# Nanobody edits against D,D-heptose 1,7-bisphosphate phosphatase

The target was D,D-heptose 1,7-bisphosphate phosphatase from Bacteroidota, or possibly one domain of it. The site lay toward its C-terminal end, where strands and flanking helices offered a mix of hydrophobic and polar groups. Every structure and outcome here was computed, not measured in an assay.

Target sequence: MQKAVFLDRDGVINDGTNYYTYTIDSFVFNPGIFEGLRMLQEQGYMLIVITNQSGVAKGVYTIADVESVHAHMVTQLQKRGITITHVYYCPHHPDVSTCQCRKPGTLLFEQAIAAYNIDIKKSYMIGDSKRDIEAAQKVGIQGILIAKNESIVPYCNTIISHE

Starting nanobody: DVQLVESGGGLVNPGGSLRLSCAASGRTISDLTMGWFRQAPGKEREFVVAISLFDTTNDAVSLEGRFTISRDNAKNTVYLQINSLRPEDTAVYYCASSIIQNKDGRLPESSYIYWGQGTLVTVSS

Here is the predicted structure of the unmutated complex.
Amino acid sequence: MQKAVFLDRDGVINDGTNYYTYTIDSFVFNPGIFEGLRMLQEQGYMLIVITNQSGVAKGVYTIADVESVHAHMVTQLQKRGITITHVYYCPHHPDVSTCQCRKPGTLLFEQAIAAYNIDIKKSYMIGDSKRDIEAAQKVGIQGILIAKNESIVPYCNTIISHE
Amino acid sequence: DVQLVESGGGLVNPGGSLRLSCAASGRTISDLTMGWFRQAPGKEREFVVAISLFDTTNDAVSLEGRFTISRDNAKNTVYLQINSLRPEDTAVYYCASSIIQNKDGRLPESSYIYWGQGTLVTVSS
Repeated sequence: MQKAVFLDRDGVINDGTNYYTYTIDSFVFNPGIFEGLRMLQEQGYMLIVITNQSGVAKGVYTIADVESVHAHMVTQLQKRGITITHVYYCPHHPDVSTCQCRKPGTLLFEQAIAAYNIDIKKSYMIGDSKRDIEAAQKVGIQGILIAKNESIVPYCNTIISHE
Repeated sequence: DVQLVESGGGLVNPGGSLRLSCAASGRTISDLTMGWFRQAPGKEREFVVAISLFDTTNDAVSLEGRFTISRDNAKNTVYLQINSLRPEDTAVYYCASSIIQNKDGRLPESSYIYWGQGTLVTVSS
């Protein structure tokens, strides 16, 4: 079974100061993200992104915009030796439709756990919202709540020490 | 960065009750797992009780429900209510916090990274 760190995108990987981030020009990596992700990868953690992208449902941006930003994110991380195994996103909002994939819903976690044979007891979710932690806990994954845009490096140190 | 300061320790008679306080600064306690540990003279530090960020509590079974954790988010303060005090409860009591959240609210001691300096509870014999 494979240990993993699940990550929210906005406010964790990239600066989440603006409510929506849907262009490459506005996608800015948070301080410490490359160092933190490399630390986790070097300790054998698979890295998986799970993000709510409600701007699609709200008509602010498109699926194509989301996928363009995600391709940029993955490419820039890869250039720095960091492999993201998969980026899962929910394009829905409850004001428009119902779904099971928007956090604190668990569908995207369940898909990742099945696809990659994730060891939930040895895995963590890093998020800047209690809903991220709630979703992870529902599937038995430990949560780490950070402040928006905070460096993940101290939290990565804690994850590594917890093993 | 989180600072924790315990208070409320002192000398109490067997059968009595005591409430310890842990004032936190630097971060909102509602975002953390908060716990209480104790160390009796000559013994290893041991888990007493914890509360998760979703208010799930978990206490050490050996303490028979005599220890109750609560928090006041407005005061950024965690409490330990100790009832039916016994001489073996004599210990330094530590407040601690962790950034790790699990479903049960109970974590290994190594997961707690912020610690207070402790407050002494002495139960007379």

Numbering ran sequentially along each chain, not by an antibody scheme. All edits were in the binder, and every residue named from Tyr124 upward belongs to the target. Each mutant was made from the running best and compared with it.

## The Lys130–Gln137 helix and the CDR3 contacts

The first mutant changed phenylalanine 54 to histidine in CDR2 and asparagine 102 to threonine in CDR3. Phe54 had lain along a target helix against Lys130, Ile133, Glu134 and Gln137, while the Asn102 backbone had hydrogen-bonded to Gln137. The mutant ranked far worse and could not be placed reliably on the target. A smaller, more polar ring may have covered the helix poorly, though either edit could have been responsible.

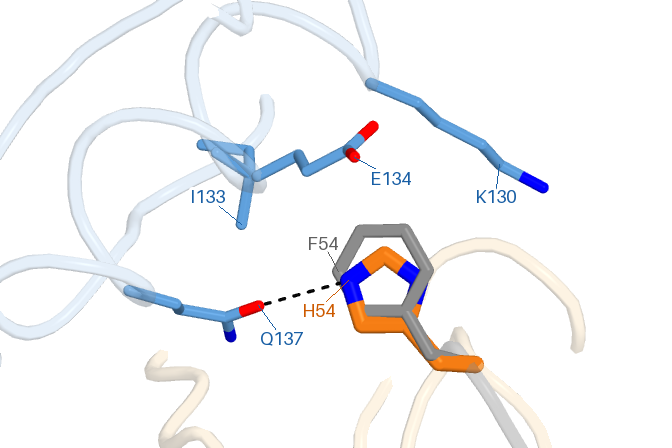
Phenylalanine 54 to histidine beside Lys130, Ile133, Glu134 and Gln137, with the old side chain gray, the new one orange and target residues blue. Throughout, dashed lines are the polar contacts of just the one model drawn; the text follows the consensus of the predictions, so the two can differ.

Next came phenylalanine 54 to glutamate, with isoleucine 100 to threonine in CDR3. Phe54 had covered the helix, and Ile100 had touched the target's Gln142 and His162. Predicted affinity fell steeply, and no dependable complex emerged. Both edits made hydrophobic contacts polar, and the glutamate may also have been repelled by Glu134.

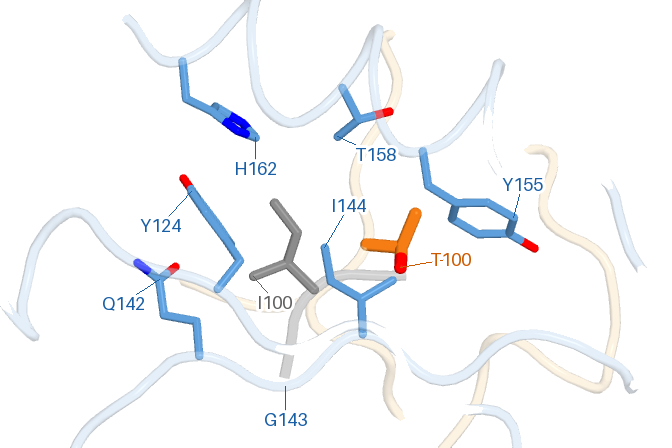
Isoleucine 100 to threonine, with the target's Tyr124, Gln142, Ile144, Tyr155, Thr158 and His162.

A single CDR3 edit, isoleucine 99 to phenylalanine, replaced a side chain resting against the target's Tyr155 and Thr158. This was a better predicted binder and became the running best. Phe99 contacted just Tyr155, so the gain probably reflected a good fit between aromatic rings, not a wider reach.

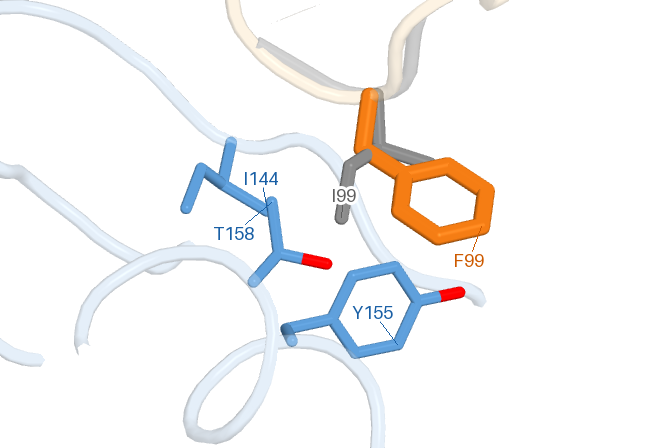
Isoleucine 99 to phenylalanine near the target's Ile144, Tyr155 and Thr158.

The fourth mutant combined arginine 27 to glutamate in CDR1 with phenylalanine 99 to aspartate, serine 110 to leucine and serine 111 to glycine in CDR3. Arg27 had hydrogen-bonded to Tyr155, which Phe99 also touched. The Ser110 backbone had bonded to His162, and Ser111 had grazed it. The mutant ranked far worse, with its position on the target unresolved. Replacing both partners of Tyr155 with acids was a plausible cause, but was not tested separately.

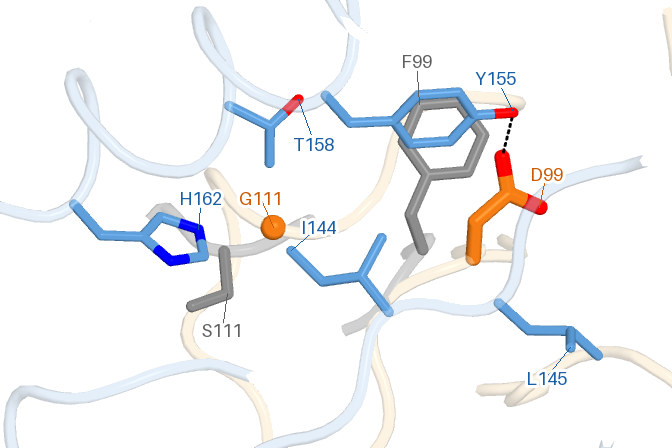
Phenylalanine 99 to aspartate and serine 111 to glycine, with the target's Ile144, Leu145, Tyr155, Thr158 and His162.

Another mutant carried leucine 53 to isoleucine, phenylalanine 54 to tryptophan, phenylalanine 99 back to isoleucine and serine 110 to tyrosine. Leu53, in CDR2, had touched Lys130 and Leu145; the others had met the helix, Tyr155 and His162, respectively. It was a much poorer predicted binder. Ile53 and Ser30 made backbone hydrogen bonds to Lys130, Ile99 regained Thr158, and Tyr110 bonded to His162. However, Trp54 reached only Ile133 and Glu134, and Ile100 lost Tyr124, Gln142 and Thr158. The new bonds apparently could not offset the lost packing and the removal of Phe99.

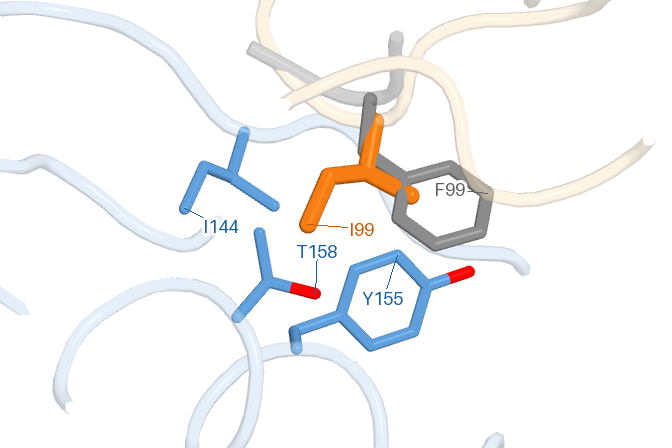
Phenylalanine 99 to isoleucine beside the target's Ile144, Tyr155 and Thr158.

The sixth mutant made serine 30 to aspartate in CDR1, plus isoleucine 100 to valine, serine 111 to leucine and isoleucine 113 to valine in CDR3. Ser30 had brushed Lys130, and Ser111 had brushed His162. Ile100 had contacted Tyr124, Gln142, Ile144 and Thr158, the last shared with Ile113. Predicted affinity rose, and all four edits were carried forward. Leu111 now sat against His162, Asp30 still only skimmed Lys130, Val100 lost Thr158, and Val113 kept it. Hydrophobic cover for the histidine ring may have helped, although no edit could be credited alone.

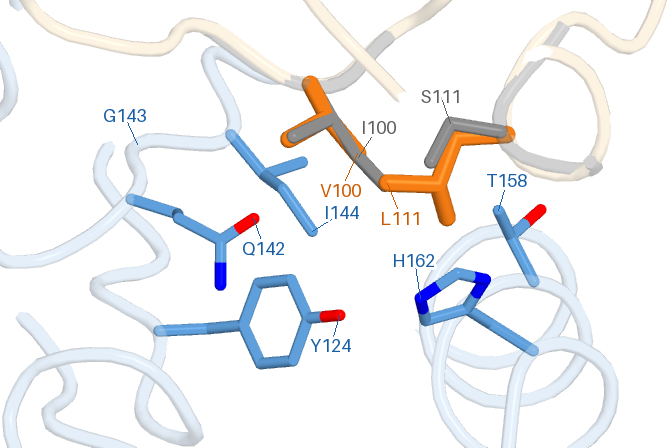
Isoleucine 100 to valine and serine 111 to leucine, with the target's Tyr124, Gln142, Ile144, Thr158 and His162.

## The helix face and the strand at Gly143

Arginine 27 to proline was paired with phenylalanine 54 to proline. Arg27 had hydrogen-bonded to Tyr155 and the Leu145 backbone, and Phe54 had spanned the helix. The pair ranked far worse. Pro27 made no lasting contact and Pro54 merely grazed Gln137, although Leu53 gained a backbone bond to that residue. Proline lacks both arginine's donors and phenylalanine's reach, and may also have distorted the loops.

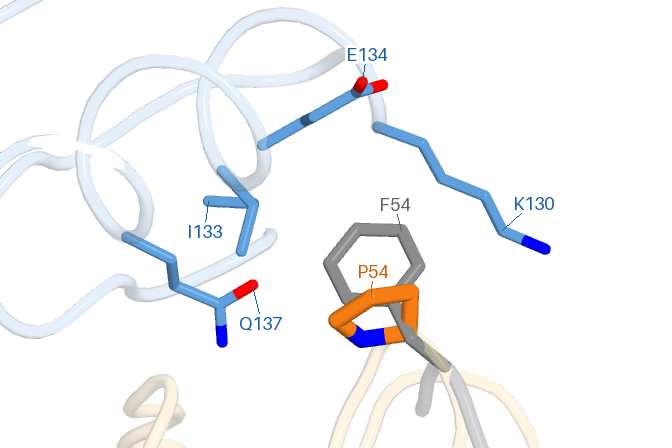
Phenylalanine 54 to proline beside the target's Lys130, Ile133, Glu134 and Gln137.

Phenylalanine 54 to leucine, made alone, altered the same contact with Lys130, Ile133, Glu134 and Gln137. The result was a poorer predicted binder. Leu54 kept only a faint touch on Gln137. Hydrophobicity was apparently not enough: together with the earlier variants, this suggested that the helix suited the particular size and flat shape of a phenyl ring.

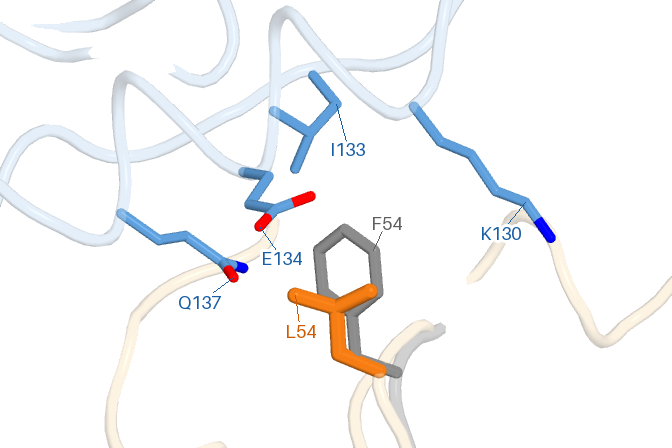
Phenylalanine 54 to leucine, with the target's Lys130, Ile133, Glu134 and Gln137.

The ninth mutant brought together arginine 27 to histidine, aspartate 31 to glutamine, glutamine 101 to glycine and valine 113 to isoleucine. Arg27 had bonded to Leu145 and Tyr155, its CDR1 neighbor Asp31 had leaned on Leu145, and Val113 had touched Thr158. Gln101, in CDR3, had contacted Ile133 and formed a backbone-to-backbone hydrogen bond with Gly143. Predicted affinity dropped sharply, leaving no trustworthy model of the complex. Histidine may have been too short to replace arginine, and glycine may have loosened CDR3.

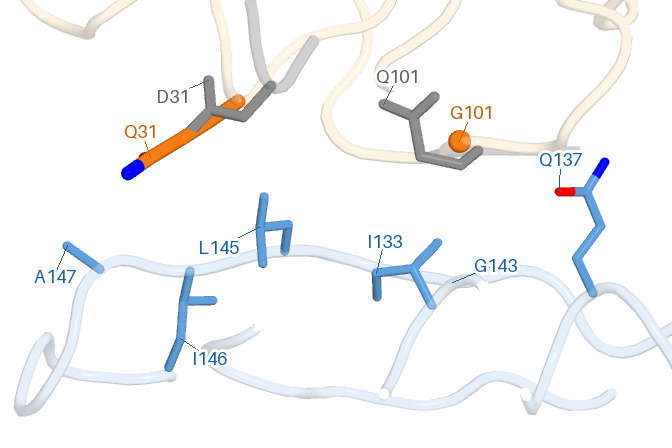
Glutamine 101 to glycine and aspartate 31 to glutamine, with the target's Ile133, Gln137, Gly143 and Leu145.

Valine 100 to isoleucine was then combined with glutamine 101 to serine. Val100 had touched Tyr124, Gln142 and Ile144, while Gln101 had lain against Ile133 and paired with the Gly143 backbone. This mutant ranked better and became the running best. Ile100 contacted Tyr124 and Ile144, and Ser101 kept the backbone pairing while adding a hydrogen bond to Gln137. Elsewhere, Asp30 gained a salt bridge and a backbone bond to Lys130, and Phe99 reached Ile144. The smaller serine may have let the binder settle closer, though the restored isoleucine could also have contributed.

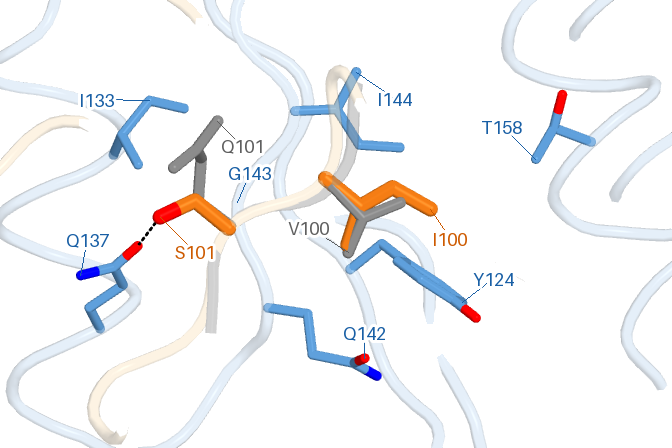
Valine 100 to isoleucine and glutamine 101 to serine, with the target's Tyr124, Ile133, Gln137, Gln142, Gly143 and Ile144.

## The edges at Gln142, His162 and Lys130

Leucine 107 to threonine changed a CDR3 residue that had only brushed the target's Gln142. Predicted affinity fell. Thr107 had no persistent contact, and while Ile100 and Asn102 picked up Gln142, the Asp30 salt bridge and the Phe99 contact with Ile144 disappeared. These distant changes suggested that Leu107 helped to shape the loop.

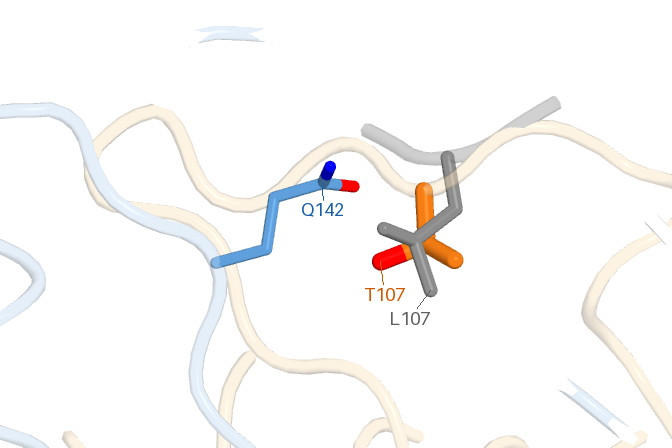
Leucine 107 to threonine near the target's Gln142.

Leucine 111 to isoleucine moved the branch point of a side chain lying against the target's His162. The mutant ranked worse. Ile111 still touched His162, so the contacts did not explain the loss. Branching next to the backbone may have fitted less well here.

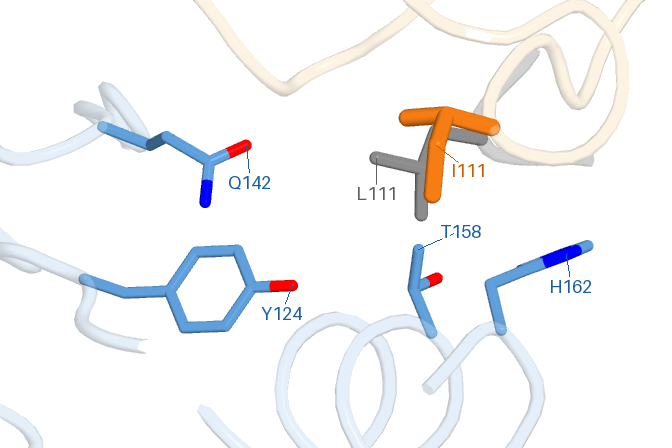
Leucine 111 to isoleucine, with the target's Tyr124, Gln142, Thr158 and His162.

The thirteenth mutant carried aspartate 30 to glutamate, leucine 53 to phenylalanine, leucine 107 to valine and serine 110 to lysine. Asp30 and Leu53 had both engaged Lys130, Leu107 had grazed Gln142, and Ser110 had hydrogen-bonded to His162. It proved a poorer predicted binder. Glu30 kept the backbone bond, but the salt bridge passed to Asp31. Phe53 moved to Ile133 and Leu145, Val107 lost steady contact, and Lys110 touched His162 without bonding. Several small losses may have added up.

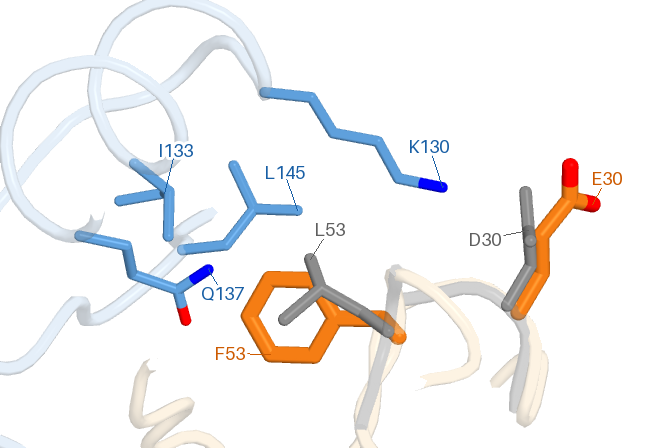
Leucine 53 to phenylalanine and aspartate 30 to glutamate, with the target's Lys130, Ile133, Gln137 and Leu145.

## Around Lys130, Leu145 and the CDR3 loop

Leucine 53 to isoleucine came with serine 101 to lysine. Leu53 had rested on Lys130, and Ser101 had bonded to Gln137 and Gly143. The mutant ranked far worse and had no credible placement. Since Ile53 had allowed a modelled complex earlier, suspicion fell on the lysine, whose charge may have been hard to bury near Ile133.

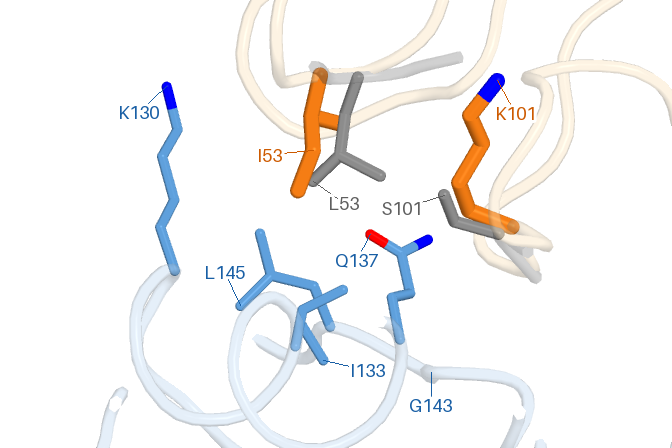
Serine 101 to lysine and leucine 53 to isoleucine, with the target's Lys130, Ile133, Gln137, Gly143 and Leu145.

Leucine 53 to tyrosine and leucine 111 to valine replaced side chains touching Lys130 and His162, respectively. Predicted affinity fell a long way. Tyr53 met Leu145 instead of Lys130, Val111 stayed on His162, and Phe99 lost Ile144 and Thr158. The bulkier ring may have shifted the binder, and valine shared isoleucine's branching next to the backbone.

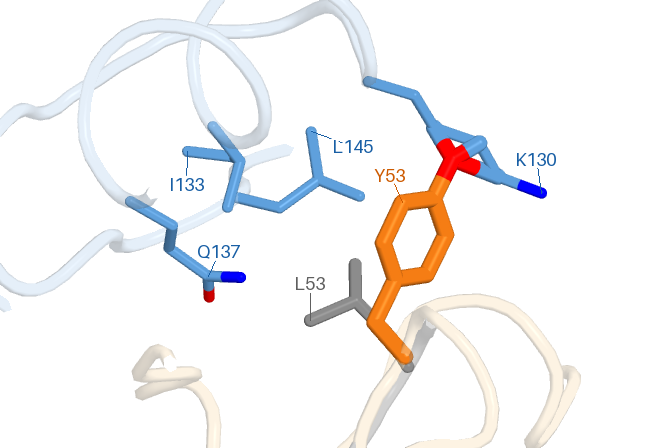
Leucine 53 to tyrosine, with the target's Lys130, Ile133, Gln137 and Leu145.

The sixteenth mutant combined leucine 53 to isoleucine, phenylalanine 99 to asparagine, leucine 107 to phenylalanine and leucine 111 to asparagine. The leucines had met Lys130, Gln142 (faintly) and His162, respectively, and Phe99 had covered Ile144, Tyr155 and Thr158. This was a far poorer predicted binder. Asn99 retained only Tyr155, Asn111 lost stable contact, and Phe107 just skimmed Gln142. Asp30's backbone bond and Ser110's bond to His162 also went. Ile53 and Ile100 broadened their contacts, but that probably could not repay two hydrophobic positions turning polar.

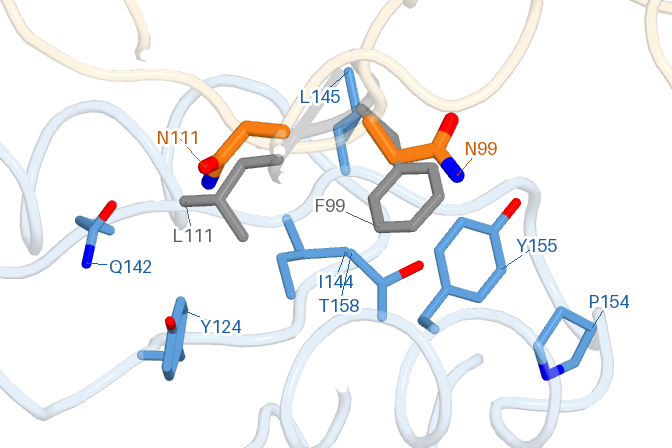
Phenylalanine 99 to asparagine and leucine 111 to asparagine, with the target's Tyr124, Gln142, Ile144, Tyr155 and Thr158.

Leucine 107 to glutamine put an amide where the leucine had lightly touched Gln142. The mutant ranked worse. Gln107 made the same marginal contact and Ile100 gained Gln142, so the contacts gave no clear reason. As with threonine, a polar residue may have supported the loop less well.

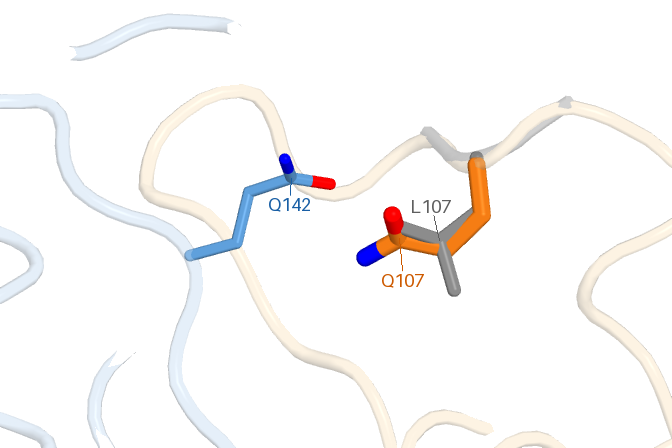
Leucine 107 to glutamine beside the target's Gln142.

## What the target wants from a binder

The overall best was the tenth mutant, which differed from the start at Asp30, Phe99, Ser101, Leu111 and Val113. It ranked far better than the starting nanobody, with moderate confidence in its predicted interface.

Final sequence: DVQLVESGGGLVNPGGSLRLSCAASGRTIDDLTMGWFRQAPGKEREFVVAISLFDTTNDAVSLEGRFTISRDNAKNTVYLQINSLRPEDTAVYYCASSFISNKDGRLPESLYVYWGQGTLVTVSS

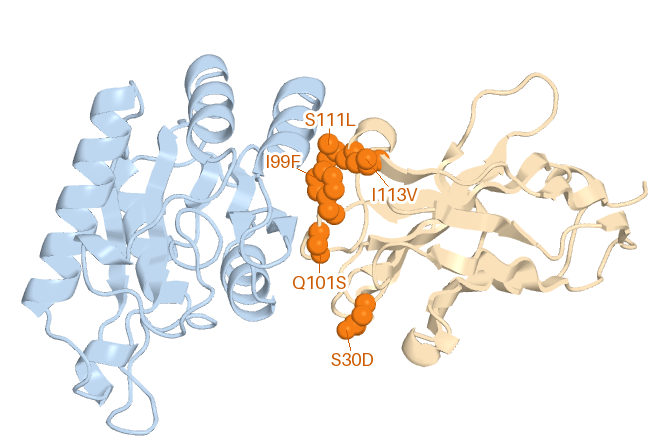
The whole final complex, with the target pale blue, the binder pale orange and side chains that differ from the start as orange spheres.

The predictions favored two phenylalanines: Phe54 across the target's Lys130–Gln137 helix, and Phe99 against Ile144, Tyr155 and Thr158. They also preferred leucine at 111, against His162, and at 107, despite its slight contact. Single edits supported each of these choices.

Other preferences rested on combined edits and were less certain. Hydrophobic Ile100 covered Tyr124 and Ile144, and Leu53 met Lys130. Small, polar Ser101 bonded to Gln137 while its backbone paired with Gly143. Around them, Arg27 bonded to Leu145 and Tyr155, Asp30 supplied a negative charge for Lys130, and Ser110 bonded to His162.

The predictions argued against polar residues at 107, branching next to the backbone at 111, and any tested replacement of Phe54. More tentatively, they disfavored polar residues at 99 and 100, glycine or lysine at 101, and replacing Arg27 or Leu53.